# Designing a minibinder against an Actinomycetes nuclear transport factor 2 family protein

## The starting design and how it sits

The starting design is a helical minibinder of 93 residues, and its target is a nuclear transport factor 2 family protein from Actinomycetes. None of the binders here has been made or tested: every structure and binding effect is computed.

Target sequence: MFRMTQYPAPADVAVRFIKAWGSQDMDAVAGLLAEDVTFESPRMKVHGAESTLATLGEFSQVVTGIDVLAVLGDDRQAMIMYDMATGPFGTLRVVDHLIVENGKIKADSIVFDTYELRKAQEG

Starting binder: SLLASFREIRRRARAGEPLDDVIDPDDGSENAGYLFVYAFVVLGPDARRLISRRAREKFARRLSRNPRVARWAELVLARKQRRERRALAEAER

The binder's first helix lays L2, L3 and F6 across a hydrophobic patch formed by the target's F59, V62, P88 and F89, while its R7 and R10 form salt bridges with the target's E58. From the second helix, Y34 meets the target's G87 and P88, and Y38 meets its Q61. From the fifth, W72, R79 and R83 hydrogen-bond to the target backbone at V62, V63 and Q24, respectively.

Each candidate makes one or two swaps in the current lead, the best design so far, and is compared with it. Swaps always refer to binder residues.

## S1W and L2Y

If the binder takes on S1W and L2Y, its complex is predicted to form less readily. In the lead, S1 touches the target's Q121 and L2 rests on its P88 and F89. The candidate cannot be placed reliably, so its new contacts are unknown. Two large rings may crowd this end of the binder.

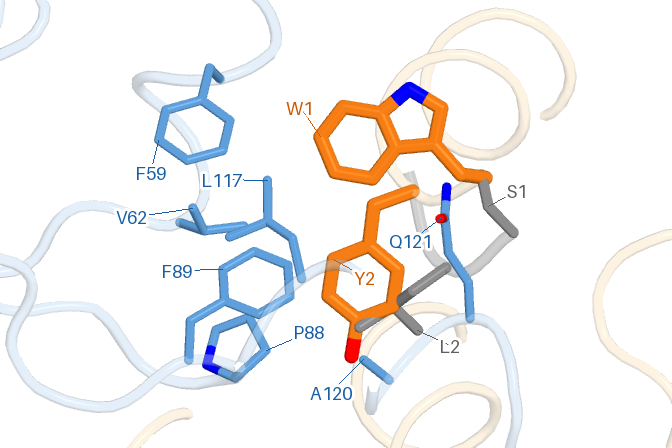
S1W and L2Y near the target's P88, F89 and Q121, with old side chains gray, new ones orange and target residues blue. These views use one predicted model apiece and draw its polar contacts as dashes; the discussion ignores those that don't recur across predictions.

## N31R and L75A

The N31R and L75A variant is predicted to bind about as well. Arginine gives up the hydrogen bond from N31 to the target's A120 backbone and only grazes that residue. Alanine still reaches the target's T64, as leucine does, and the binder's R10 gains a hydrogen bond to the target's Q61. Neither original side chain seems essential, and the lead stays.

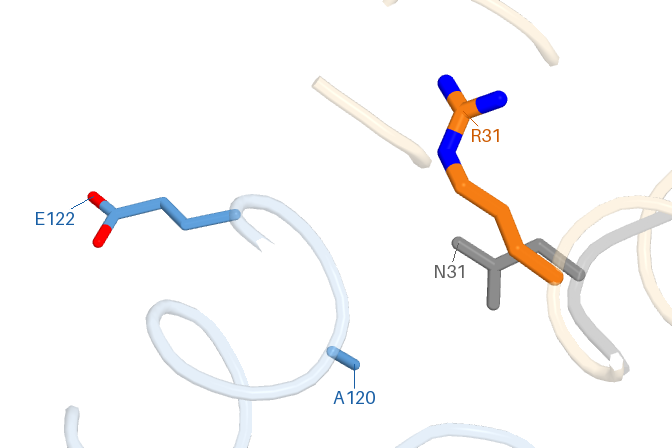
N31R beside the target's A120 and E122.

## S1Y and R79W

Carrying S1Y and R79W, the binder is expected to bind worse than the current lead. The swaps replace the serine beside the target's Q121 and the arginine bonded to its V63 backbone. No dependable pose emerges. Tryptophan may lack the flexible reach that this bond needs, though tyrosine could share the blame.

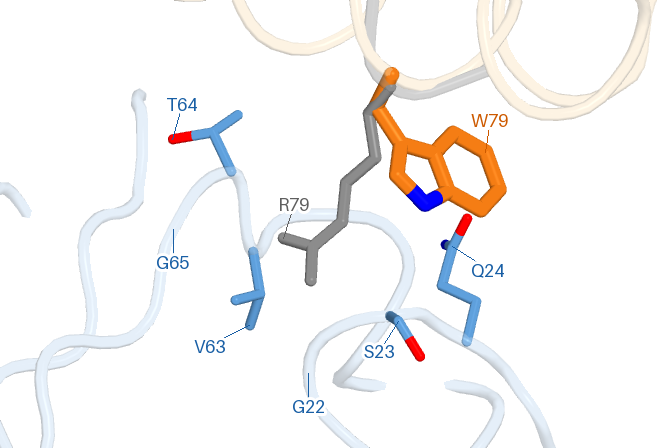
R79W laid onto the earlier design's pose, near the target's Q24, V63 and T64.

## F6V and V76L

Under F6V and V76L, predicted binding is worse. The binder's F6 covers the target's V62, whereas V76 only brushes its T64. The candidate's placement is uncertain, but valine plausibly falls short of the surface that the ring covers. The added bulk at 76 may also matter.

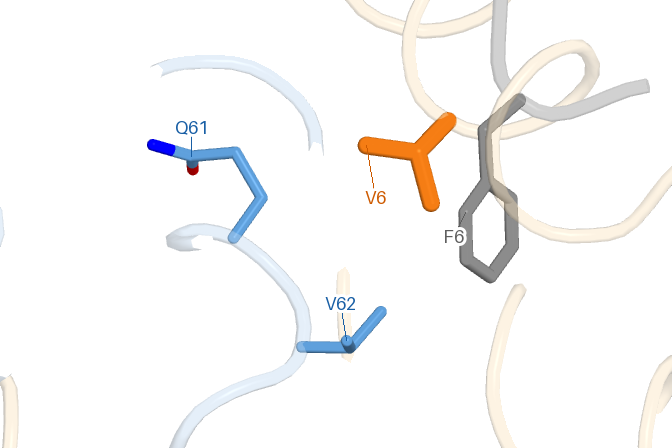
F6V beside the target's Q61 and V62.

## L3M and W72K

With L3M and W72K, the binder's modelled hold loosens, and no clear pose remains. L3 ordinarily contacts the target's F59 and F89. W72 both bonds to the target's V62 backbone and lies against V62, G87 and P88. Lysine can donate a hydrogen bond but has no broad, flat face, making it the likelier culprit.

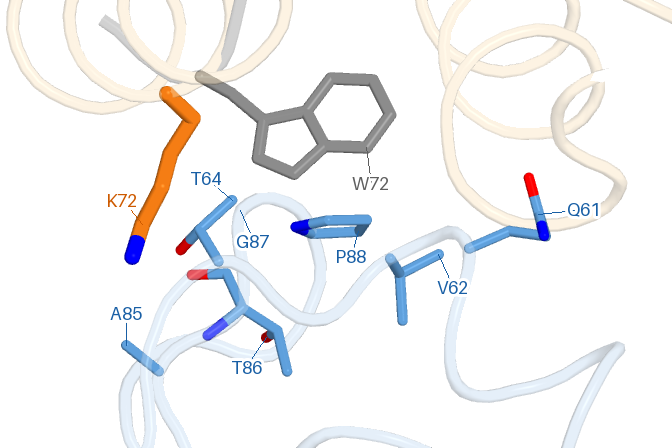
W72K laid onto the earlier design's pose, near the target's V62, G87 and P88.

## R10M

R10M in the binder is predicted to weaken binding. Arginine lies along the target's E58 and pairs with its charge, while the methionine candidate has no trustworthy pose. Because this swap stands alone, it suggests that length is not enough here and that the charged, hydrogen-bonding tip matters.

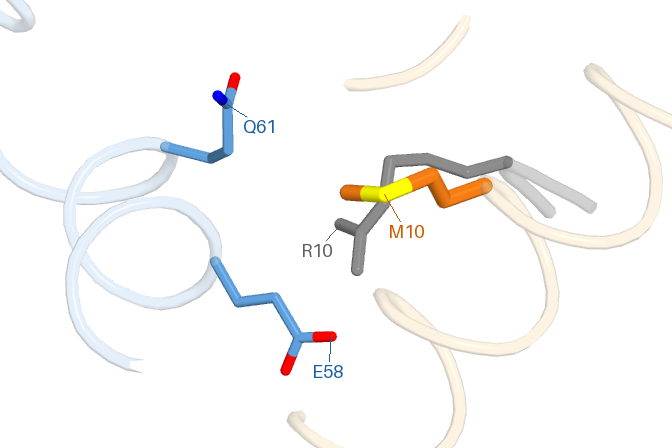
R10M beside the target's E58 and Q61.

## R10Y and R68T

If the binder undergoes R10Y and R68T, the complex is expected to form less readily. Tyrosine cannot reproduce the salt bridge to the target's E58, and R68 has only glancing contact with its G87 and P88. The pose is unresolved, but losing R10 could be explanation enough, as with methionine.

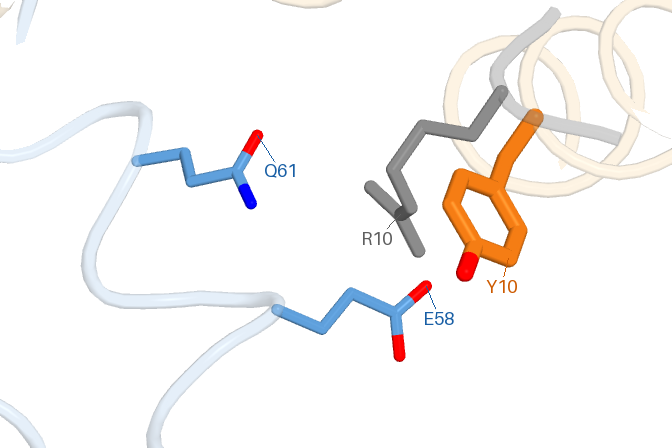
R10Y beside the target's E58 and Q61.

## R83L

The R83L variant is predicted to bind the target better. Leucine gives up arginine's hydrogen bond to the target's Q24 backbone but still rests against that residue. Elsewhere, the binder's L3 reaches the target's L117 and V42 reaches its Q61. A compact nonpolar side chain may let the helices settle more closely, which shows that a hydrogen bond need not be worth keeping. This candidate becomes the current lead.

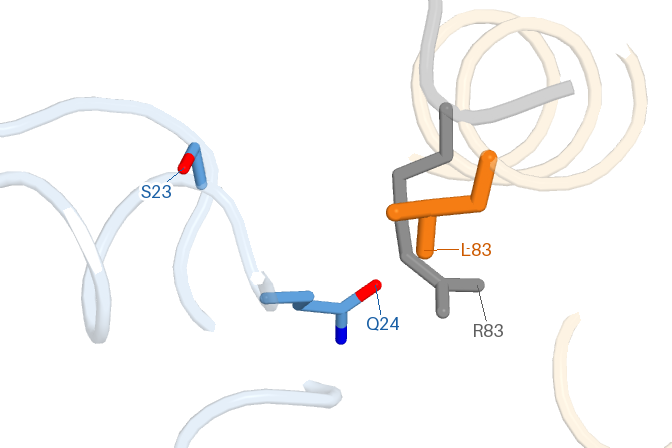
R83L beside the target's S23 and Q24.

## R10E and L75R

Carrying R10E and L75R, the binder is predicted to bind far worse than the current lead. Glutamate replaces the partner of the target's E58 with a like charge, and arginine replaces the leucine against its T64. Repulsion is a reasonable inference, though there is no reliable pose to confirm it.

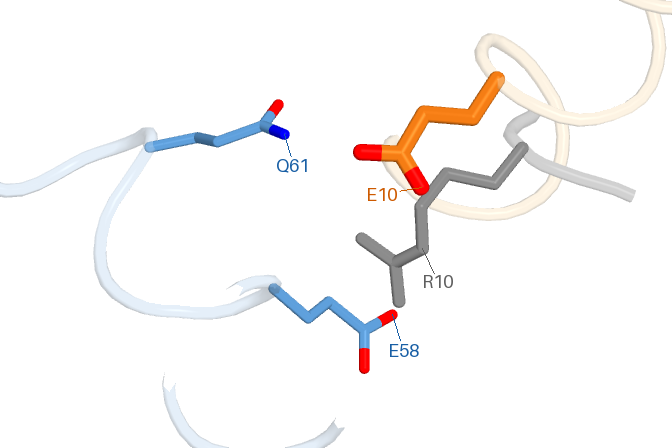
R10E beside the target's E58 and Q61.

## Y38Q and R68H

Under Y38Q and R68H, computed binding is far worse, and the placement is lost. In this lead, Y38 both leans on the target's Q61 and hydrogen-bonds to it, while R68 skims its G87. Glutamine keeps polarity but may lack tyrosine's reach and surface. The effects of the two swaps cannot be separated.

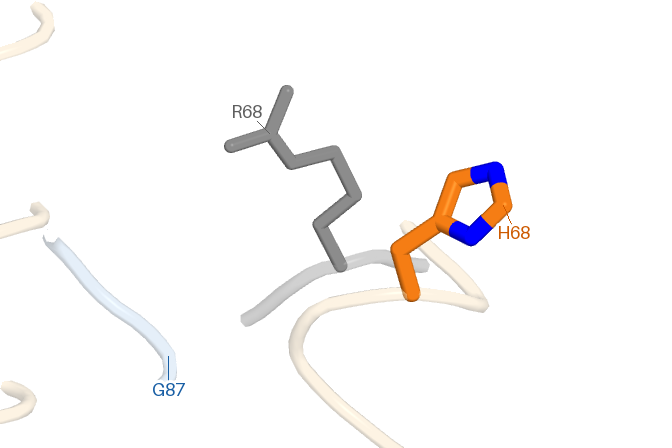
R68H laid onto the earlier design's pose, near the target's G87.

## V76T and R79I

With V76T and R79I, the predicted hold loosens sharply. V76 only brushes the target's Q61 and T64, but R79 now bonds to its backbone at G22, V63 and T64. The candidate has no settled pose. Isoleucine's side chain donates no hydrogen bonds, so losing that network is the probable cause.

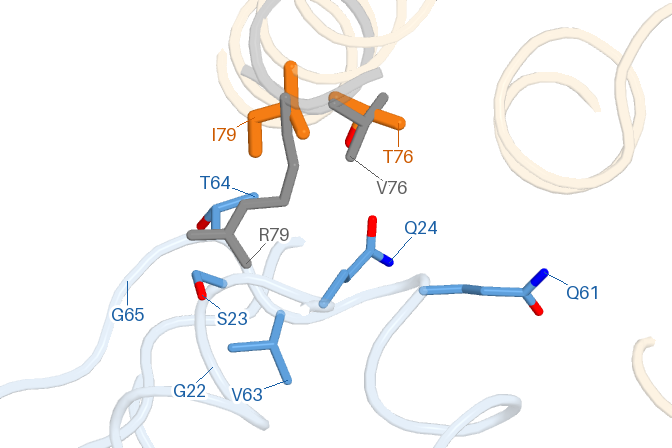
V76T and R79I laid onto the earlier design's pose, near the target's G22, Q24, V63 and T64.

## A4E

A4E in the binder leaves predicted binding about as it is. Neither alanine nor glutamate makes lasting contact with the target, which presumably explains why the charge is tolerated. The swap is not kept.

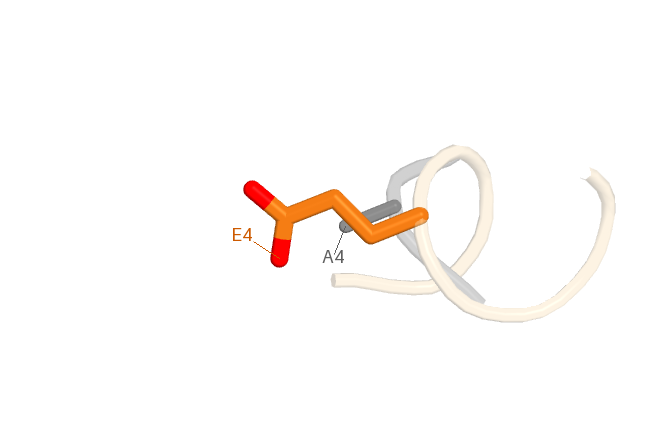
A4E, with no target residue close enough to be drawn.

## L2F

If the binder undergoes L2F, its complex is predicted to form far less readily. Leucine fits against the target's P88, F89 and A120, whereas phenylalanine yields no credible pose. Both are hydrophobic, so shape is the likely issue, in keeping with the earlier tyrosine candidate.

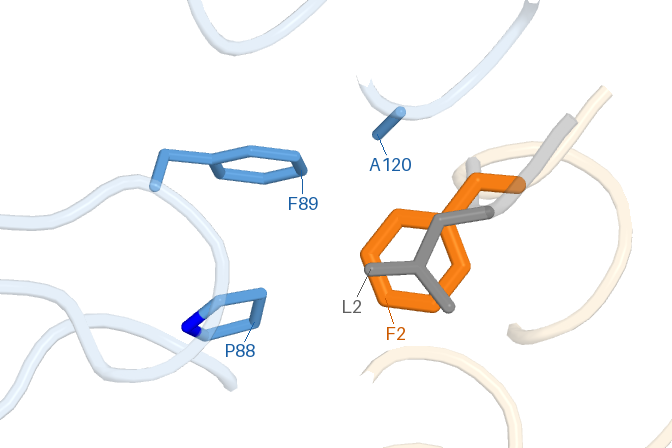
L2F beside the target's P88, F89 and A120.

## W72F and L75A

The W72F and L75A variant is expected to bind worse. Phenylalanine contacts the target's V62, T64 and G87, but loses P88 and the bond to the V62 backbone. Alanine keeps contact with the target's T64, while the binder's L3 loses L117 on the target. Since L75A appeared earlier in a neutral pair, suspicion falls on the missing tryptophan ring and its NH donor.

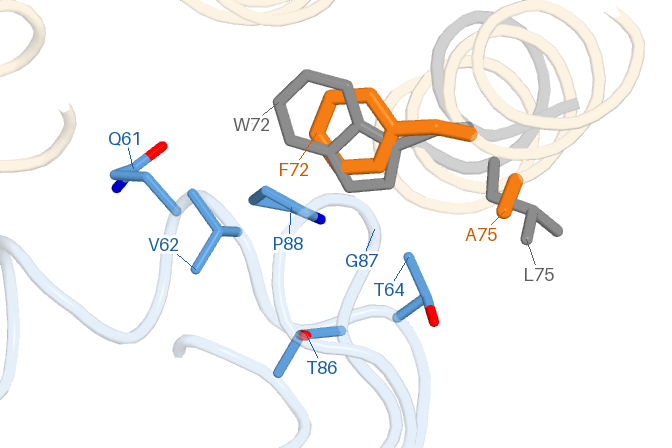
W72F and L75A near the target's V62, T64, G87 and P88.

## F6V and R10A

Carrying F6V and R10A, the binder is predicted to bind far worse than the current lead. Here F6 spans the target's V62, P88 and F89, and R10 pairs with its E58. The candidate cannot be positioned with confidence. Shortening both side chains probably strips the first helix of hydrophobic and electrostatic support at once.

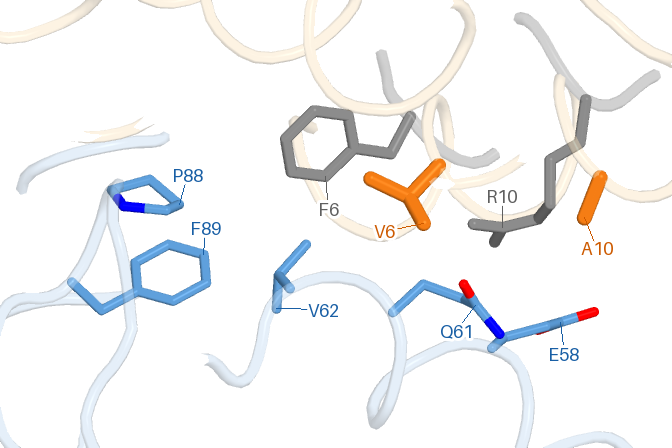
F6V and R10A near the target's E58, V62, P88 and F89.

## V76N and R79H

Under V76N and R79H, predicted binding is far worse, with no dependable pose. V76 is peripheral, while R79 reaches the target's backbone at G22, V63 and T64. Histidine can donate hydrogen bonds, but it is shorter and usually uncharged, so it may be unable to take over this role.

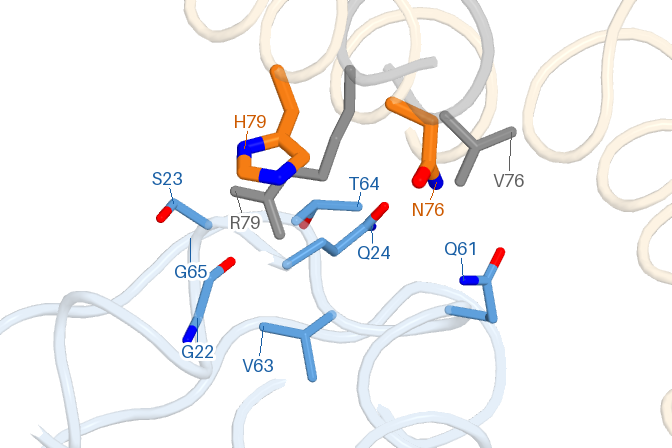
V76N and R79H laid onto the earlier design's pose, near the target's G22, Q24, V63 and T64.

## G33L and E90R

With G33L and E90R, the modelled hold tightens. Position 33 makes no steady target contact either way, and R90 just grazes the target's D27, where glutamate had no lasting contact. The binder's F6 gains the target's Q61, and R86 bonds to its Q24 backbone. Meanwhile, L3 loses the target's F89 and L117, and R10 no longer lies along its E58.

These mixed changes do not clearly explain the gain. Leucine may steady the second helix better than glycine, and arginine may suit the acidic surface nearby. Both swaps enter the current lead.

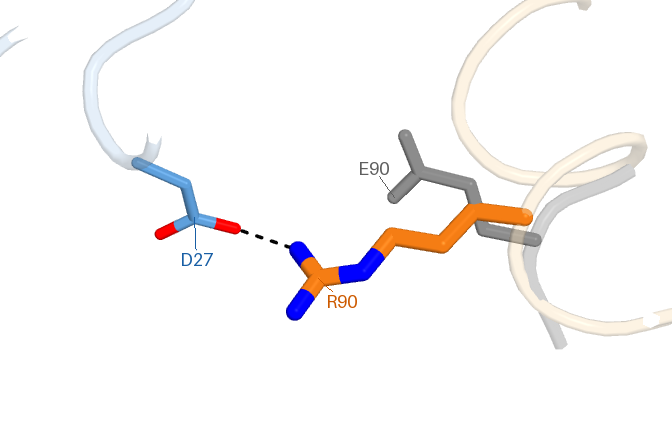
E90R near the target's D27.

## L3F and R79K

L3F and R79K in the binder are predicted to strengthen binding. Leucine in this lead touches only the target's F59, whereas phenylalanine spans E58, F59, V62 and F89. Lysine keeps the bonds that arginine now makes to the target's Q24 and to its backbone at S60, Q61 and V63, though it no longer lies against Q61.

The binder's R10 trades its salt bridge with the target's E58 for a hydrogen bond to Q61, and Y38 shifts from leaning on Q61 to bonding with it. Fuller hydrophobic coverage may drive the gain, but neither swap is tried alone. Both are carried forward.

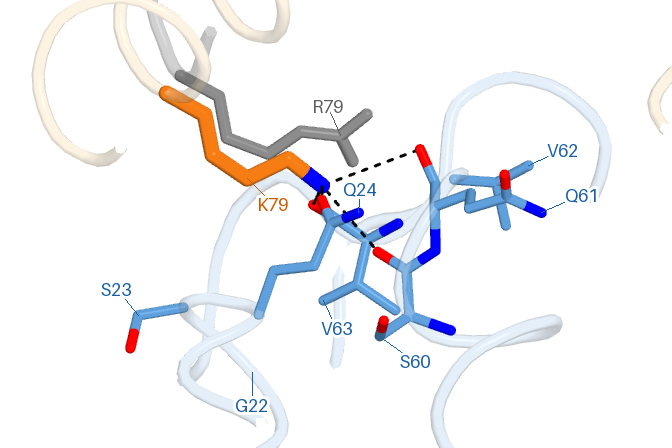
R79K near the target's Q24, S60, Q61 and V63.

## K79R and L83A

If the binder undergoes K79R and L83A, the complex is expected to form less readily. Arginine keeps lysine's hydrogen-bond partners and again rests on the target's Q61, while alanine loses leucine's contact with Q24. The binder's R86 gains a bond to the target's S23 backbone, but R10 and Y38 lose theirs to Q61. Either the gap at 83 or the rearrangement around Q61 could be responsible, and the lead stays.

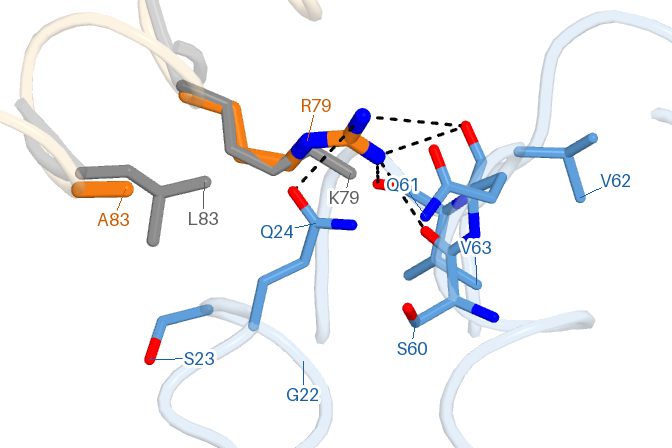
K79R and L83A near the target's Q24, S60, Q61 and V63.

## The final design

The best design overall carries L3F, G33L, R79K, R83L and E90R. It is predicted to bind far better than the start, with a confidently modelled interface.

Final binder: SLFASFREIRRRARAGEPLDDVIDPDDGSENALYLFVYAFVVLGPDARRLISRRAREKFARRLSRNPRVARWAELVLAKKQRLERRALARAER

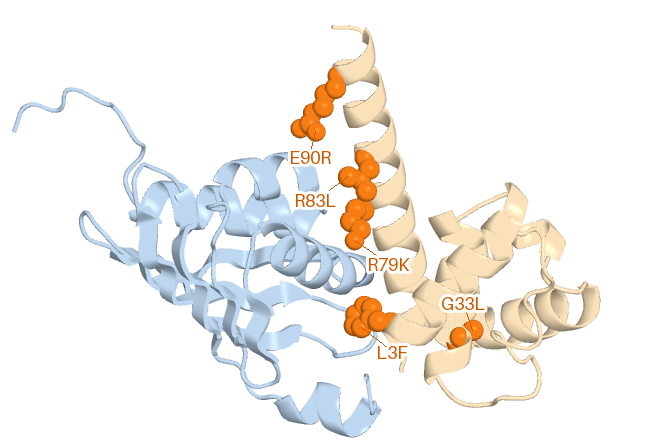
The whole final complex, with the target pale blue, the binder pale orange and side chains that differ from the start shown as orange spheres.

## What this target wants from a binder

The predictions favor close-fitting coverage of the target's F59, V62, P88 and F89, with leucine at binder position 2 and phenylalanines at 3 and 6. Tryptophan at 72 supplies both a broad face and a backbone hydrogen bond, and tyrosine at 34 does likewise at the target's G87 and P88.

Around this patch, they favor long hydrogen-bond donors. The binder's R7 pairs with the target's E58, R10 and Y38 bond to its Q61, and R68 reaches its G87 backbone. Position 79 suits lysine or arginine, which can reach the target backbone around V63. Further along, leucine at 83 suits the target's Q24, and the binder's R86 and R90 meet the target's acidic D25, with R90 also reaching D27.

The predictions argue most directly against an aromatic ring at binder position 2 and against removing arginine at 10. On the weaker evidence of paired swaps, they also disfavor shrinking F6, Y38 or L83, replacing W72, and putting a ring or a branched nonpolar side chain at 79.